Student: The target is TsaE, a bacterial tRNA threonylcarbamoyladenosine biosynthesis protein, with this sequence: MEGSIFNYTPLNYINIMIFISRSEEETKDIARNFANNLSLGDVVILTGDLGSGKTTFAKGICSFFGIDESEVSSPSFTILNIYASEKIKIYHFDFYRIEKPDYSDVDSFLEFLYDEKVIKIVEWNKLELDPKFKVISVEIRHVSDNVREIEVLTLK

The starting minibinder is: MTILEIYKYYYNRIKASDDADEMYRIMDEFKGALPRRLAEVEAEYLRSGSERALKNWEQAQIEADASINALQYALERRLAEVAAR

Co-folded model of the target and the binder:
């Protein structure tokens, strides 16, 4: 069995799950299983240090929806990558490089973030999100060399 | 220029405008620019026949569709901002 589930729901969340991943492939498997719970309009926020596996998790989400994971990469320089399959579009943001006063680049991409018919994956979120969207927070923490703890929190 | 870079250029022009007629002209220019860019990317695929060029053409079509929707939202938002003054 890849990953472990701990059913814990804090007062500010609808649901919390915790998984242990021991490889990139296990991280992708956890992400594929997680993706089954997503609906159009949902926002997935990925948090974790550089190299923690955020983009690997994004590959897992995208592959569940029929997107070739080899096309998935962190949009650190482009800010936004757009993926599509026969099933769905996914907008993949990375705000790592966005700092004031260059916040105007983020403004232009907010119109994509507000699309209700698309799933959004956001690495390094720096924005307050519109409360109309279901937001799922995925935090990936380093435990040891190949081991990660993946915490999934569904926000109201 | 990629489709998303074209989008950003037109977004900034709409954001900077206080005139609704100008904003509609900017939107029309954008809708004209996309087919021209798509034709350039298609021509590169037809000339080279490469798998990379095919993927670039397919990606440009996806980005163009998304960008039309996004700029329409930006237009509606800016019109409302100006009207509220």
């Amino acid at each position: 069995m890849e990953g472990s589930i701990f059913n814990y729901t804090p007062l500010n969340y609808i649901n919390i799950m915790i998984f242990i991943s021991r490889s990139e492939e296990e991280t992708k498997d956890i992400a594929r299983n997680f993706a089954n719970n997503l609906s159009l309009g949902d926002v997935v926020i990925l948090t974790g240090d550089l190299g923690s596996g955020k983009t690997t998790f994004a590959k897992g989400i995208c592959s569940f929806f029929g997107i070739d994971e080899s096309e998935v990469s962190s949009p650190s320089f482009t800010i936004l990558n757009i993926y599509a399959s026969e099933k769905i579009k996914i907008y993949h943001f990375d705000f790592y490089r966005i700092e004031k006063p260059d916040y105007s680049d983020v403004d232009s991409f907010l119109e994509f973030l507000y699309d209700e018919k698309v799933i959004k994956i956001v690495e390094w979120n720096k924005l307050e999100l519109d409360p109309k969207f279901k937001v799922i927070s995925v935090e990936i923490r380093h435990v040891s060399d190949n081991v990660r703890e993946i915490e999934v929190l569904t926000l109201k | 220029m990629t489709i998303l870079e074209i989008y950003k250029y037109y977004y900034n022009r709409i954001k900077a405008s206080d005139d609704a007629d100008e904003m509609y002209r900017i939107m029309d220019e954008f809708k004209g620019a996309l087919p021209r860019r798509l034709a350039e990317v298609e021509a590169e695929y037809l000339r080279s026949g490469s798998e990379r060029a095919l993927k670039n053409w397919e990606q440009a079509q996806i980005e163009a569709d998304a960008s039309i929707n996004a700029l329409q939202y930006a237009l509606e938002r800016r019109l409302a901002e100006v009207a509220a003054r």

All structures and binding effects here are computed predictions, not experimental measurements.

The first round edits the binder's third helix with Q59S and D65S. What do the original residues do?

Tutor: Q59 hydrogen-bonds to the backbone of the target's I82, and D65 forms a salt bridge with its K89. The variant is expected to be a much weaker binder, and it has no reliable docked position. Serine is probably too short to replace either link, though the two losses cannot be separated. The starting design remains the current lead.

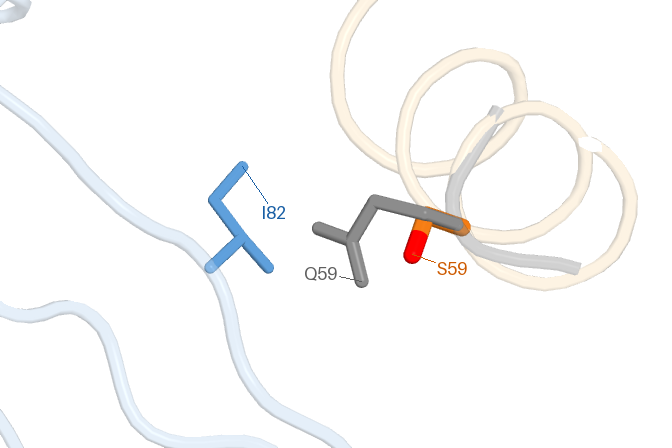
Q59S is overlaid on the starting pose near the target's I82, with the old side chain gray, the new one orange and target residues blue. The close-ups each come from a single predicted structure, whose polar contacts are dashed; only those that persist from model to model count as bonds in the text.

Student: What about Y11R, in the first helix?

Tutor: Y11 rests against the target's D107 and S108. The edit is predicted to stabilize the complex and gives the new current lead. Arginine keeps those contacts, hydrogen-bonds to the D107 backbone and forms salt bridges with the target's D107 and E111. A long, positive side chain likely suits this acidic patch. The binder's Y7 also shifts from the target's S108 toward F109 and E111.

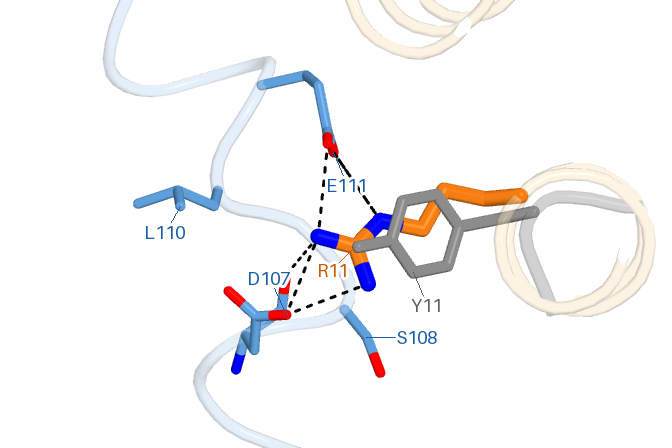
Y11R is shown with the target's D107, S108, L110 and E111.

Student: And Y7H with R13L, in the same helix?

Tutor: Y7 lies against the target's F109 and F112 and hydrogen-bonds to E111, while R13 has no lasting contact. The pair is expected to neither help nor hurt, so it is not kept. Histidine retains both phenylalanine contacts but loses the hydrogen bond, and L13 stays off the interface. A new bond from the binder's N12 to the target's S108 may compensate.

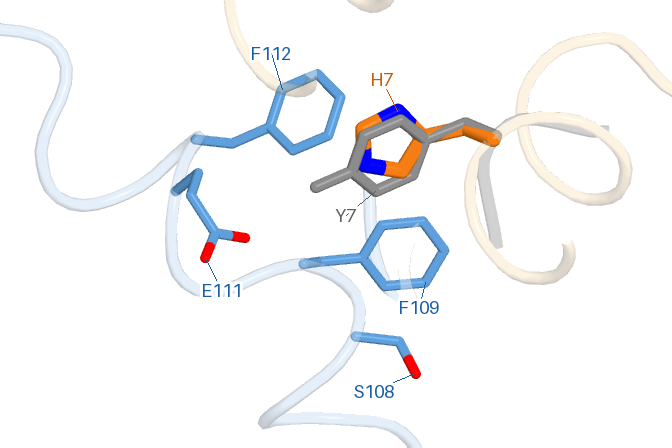
Y7H appears beside the target's S108, F109, E111 and F112.

Student: How do E42K and Y73R fare?

Tutor: E42, in the second helix, has no regular partner on the target. Y73, in the third, touches the target's E111 and Y114. Together the edits are predicted to destabilize the complex and are dropped. R73 gains a hydrogen bond to the E111 backbone and a salt bridge with the target's D115, while the Y114 contact goes and the binder's R11 stops packing against E111. The contacts do not clearly explain the decline, and either edit could be responsible.

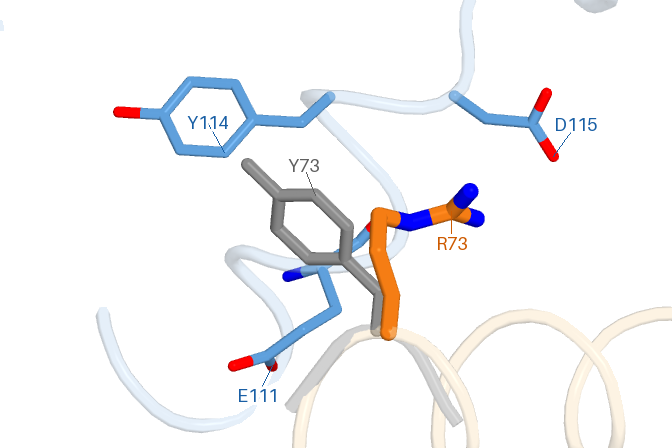
Y73R is shown with the target's E111, Y114 and D115.

Student: What does Y7W do?

Tutor: It replaces the tyrosine that meets the target's F109, F112 and E111. This edit is expected to hurt considerably, and the current lead stands. Tryptophan touches the target's S108 and F112 but loses F109 and the E111 hydrogen bond. The binder's L4 also loses F109, and R11 loses its bond to the D107 backbone. Since the smaller histidine is tolerated, bulk is the likelier problem.

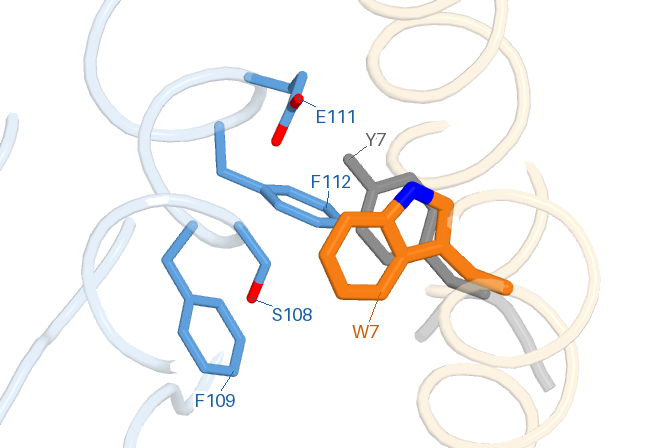
Y7W appears with the target's S108, F109, E111 and F112.

Student: And S67I, in the third helix?

Tutor: S67 only grazes the target's F112. The variant is expected to be a weaker binder and is set aside. Isoleucine does pack against F112, but the binder's L4 loses both target phenylalanines and Y7 loses F109. The added bulk may displace the first helix.

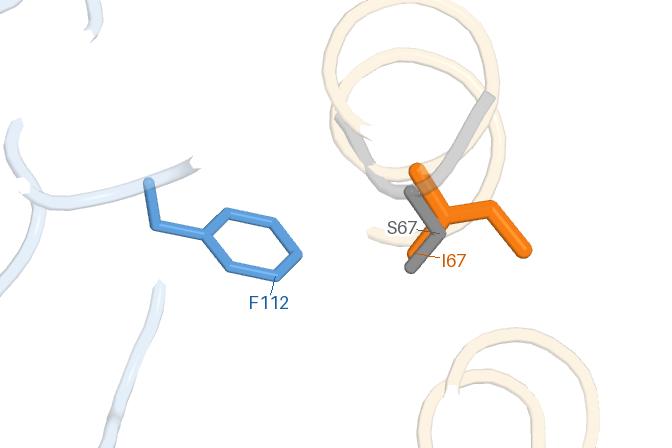
S67I is shown beside the target's F112.

Student: What about I62M?

Tutor: I62 sits against A84, on a target strand. Predicted stability is about the same, so isoleucine stays. Methionine touches the target's I82 instead, and the binder's A66 gains contact with F112, but the D65 salt bridge and Y7's contact with F109 disappear. These gains and losses may cancel.

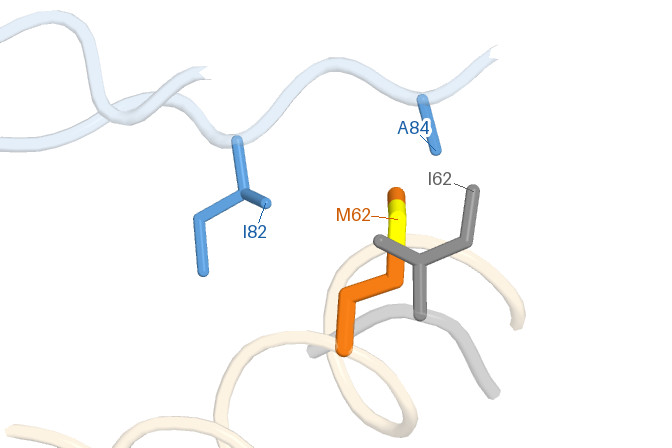
I62M appears with the target's I82 and A84.

Student: Next door, what does E63Q do?

Tutor: E63 just brushes the target's I82. No real change in binding is expected, and the edit is not adopted. Glutamine is equally peripheral, which suggests the charge matters little here.

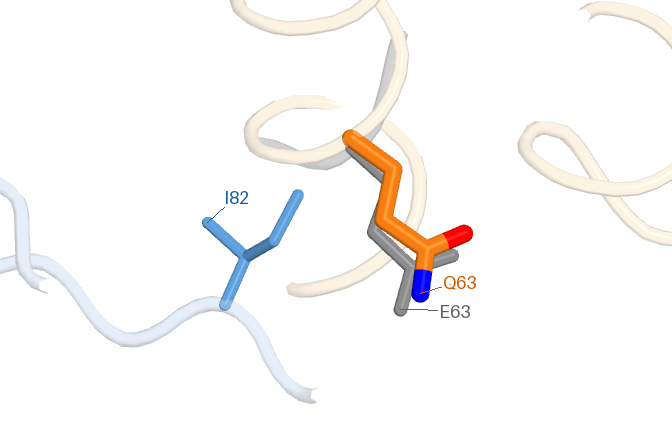
E63Q is shown near the target's I82.

Student: And A74M, further along that helix?

Tutor: A74 touches the target's E111. The variant is expected to bind about as well as the current lead, which stays in place. Methionine meets the same glutamate, so there seems to be room for a longer side chain but no new partner for this one.

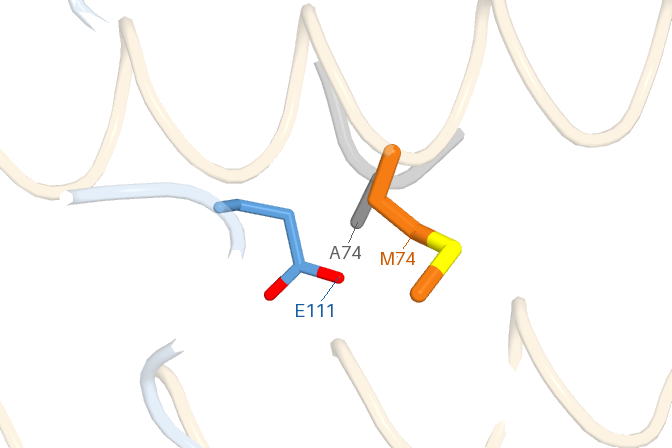
A74M appears beside the target's E111.

Student: How about A70R?

Tutor: A70 lies against the target's F112. The edit is predicted to destabilize the complex severely, leaving no trustworthy binding arrangement, and is discarded. Alanine probably lets the helix sit close to an aromatic surface that cannot accommodate a long, charged side chain.

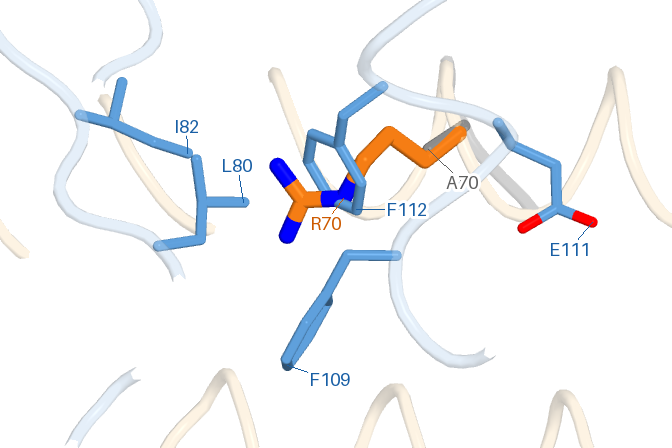
A70R is overlaid on the current lead's pose among the target's L80, I82, F109, E111 and F112.

Student: What happens with E58R and Q61E?

Tutor: Both positions are in the third helix, and neither consistently touches the target. The pair is expected to help and joins Y11R in the current lead. The new residues also stay clear of the target, so contacts do not explain the gain. A salt bridge between them might steady the helix, but that is conjecture.

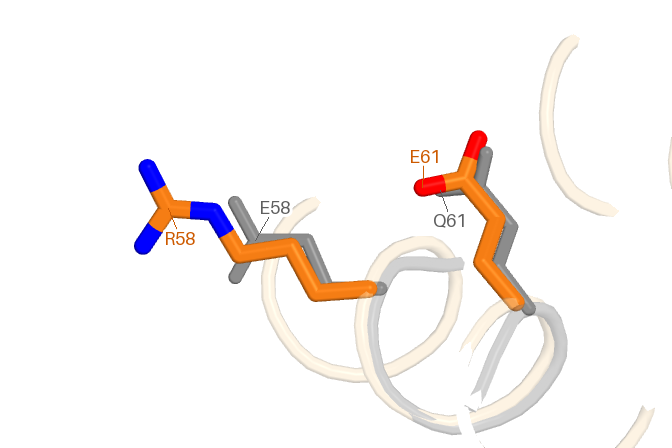
E58R and Q61E are shown with no target residue close enough to draw.

Student: What about N12H, N69D, Y73R and A74Y together?

Tutor: N12 has no stable target contact, and N69 skims the target's K89. Y73 touches the target's E111 and Y114, and A74 touches E111. This variant is expected to be a stronger binder and becomes the current lead.

R73 hydrogen-bonds to the E111 backbone and pairs with the target's D115. Y74 packs against E111, and the binder's R77 gains a salt bridge to it. H12 stays off the interface, while D69 sits near the like charge of D115, a possible cost. Richer contact around E111 may explain the gain, but no single edit earns the credit, especially as Y73R also appears in the weaker variant with E42K.

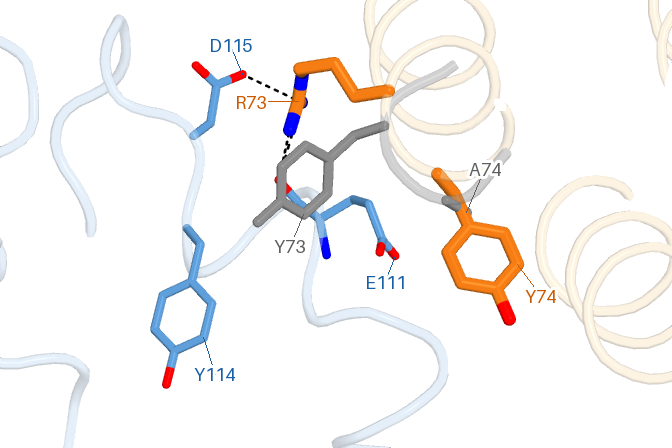
Y73R and A74Y appear with the target's E111, Y114 and D115.

Student: And Y74N with R77G?

Tutor: Both original residues engage the target's E111, Y74 by packing and R77 through a salt bridge. The edits are expected to hurt and are not carried forward. N74 touches and hydrogen-bonds to E111, but glycine makes no contact, and the binder's K15 loses its salt bridge with the target's D107. The lost charge pairs may be the cause, and glycine can also loosen a helix.

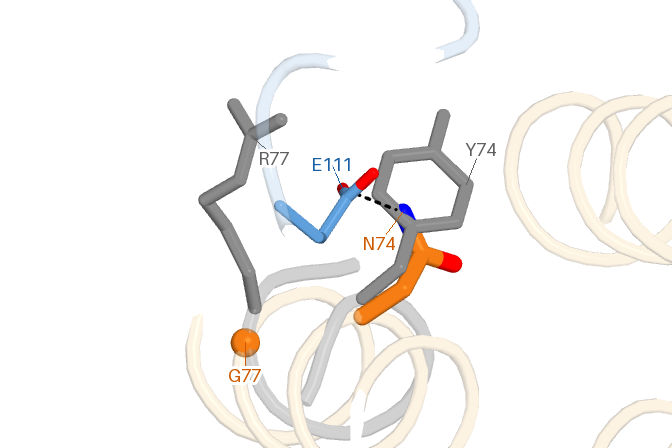
Y74N and R77G are shown with the target's E111.

Student: How do R11Y, S67A, R73Y and Y74A fare?

Tutor: On the target, R11 pairs with D107 and E111 and bonds to the D107 and S108 backbone. S67 grazes F112, R73 holds E111 and D115, and Y74 touches E111. The set is predicted to destabilize the complex greatly, so the current lead holds.

Y11 keeps its packing and one backbone bond, Y73 hardly reaches the target, and the alanines make much the same contacts as their predecessors. Both arginines' salt bridges vanish, and the binder's Y7 slips from the target's F109 and E111 to S108. Losing positive charge on an acidic surface is a plausible cause.

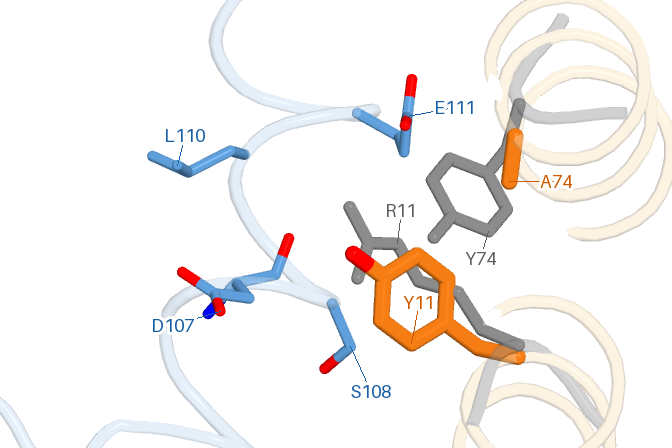
R11Y and Y74A appear with the target's D107, S108, L110 and E111.

Student: What about L4F, R11Y, E51K and R73F?

Tutor: L4, in the first helix, nestles among the target's L80, I82, F109 and F112. R11 and R73 hold the acidic residues as before, and E51, in the third helix, has no settled contact. A much weaker binder is expected, and the edits are dropped.

F4 misses the target's F109, Y11 only packs against D107 and S108, F73 scarcely meets E111, and K51 stays away. The binder's Y7 again moves to S108. Removing the arginines probably matters, although L4F may contribute.

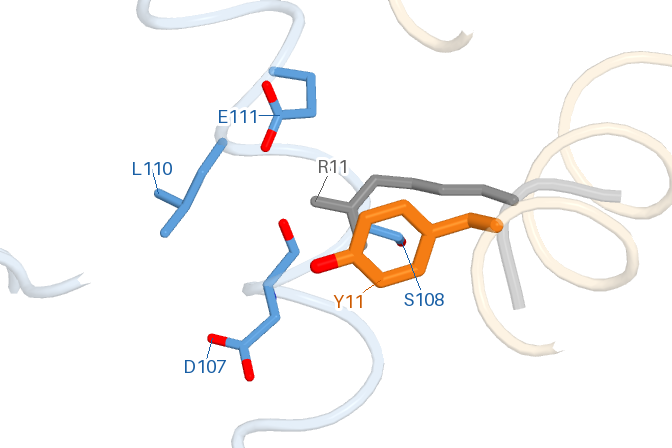
R11Y is shown with the target's D107, S108, L110 and E111.

Student: Which design comes out best overall?

Tutor: The current lead, carrying Y11R, N12H, E58R, Q61E, N69D, Y73R and A74Y. It is expected to be a much stronger binder than the start, and its interface is confidently predicted. Its sequence is: MTILEIYKYYRHRIKASDDADEMYRIMDEFKGALPRRLAEVEAEYLRSGSERALKNWRQAEIEADASIDALQRYLERRLAEVAAR

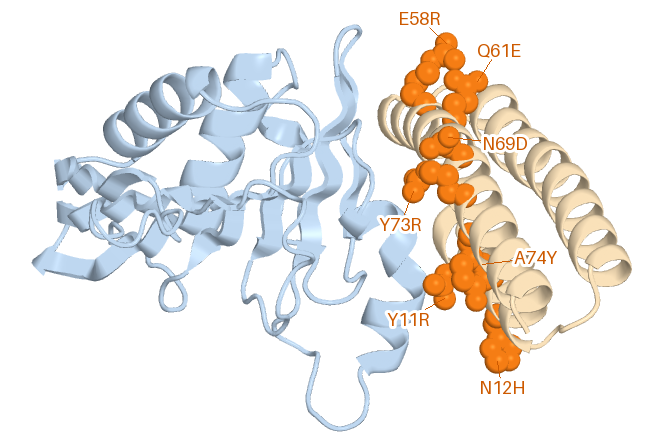
The whole final complex has the target in pale blue and the binder in pale orange, with side chains that differ from the start as orange spheres.

Student: So what does this target want from a binder?

Tutor: The predictions favor modest-sized side chains against the target's hydrophobic L80, I82, F109 and F112. On the binder, that means leucine at 4, a ring no larger than tyrosine at 7, and small residues at 67 and 70.

They also favor positive charge facing the target's D105, D107, E111 and D115. The binder's R11 has the clearest support, with K8, K15, R73 and R77 completing the modelled network. Along the target's strands, they favor keeping the binder's Q59 and D65 to reach the I82 backbone and K89, with a hydrophobic residue at 62. Positions 63 and 74 appear more forgiving.

They argue against tryptophan at 7, bulk at 67 or 70, shortening both 59 and 65, and trading the arginines at 11 and 73 for aromatic rings.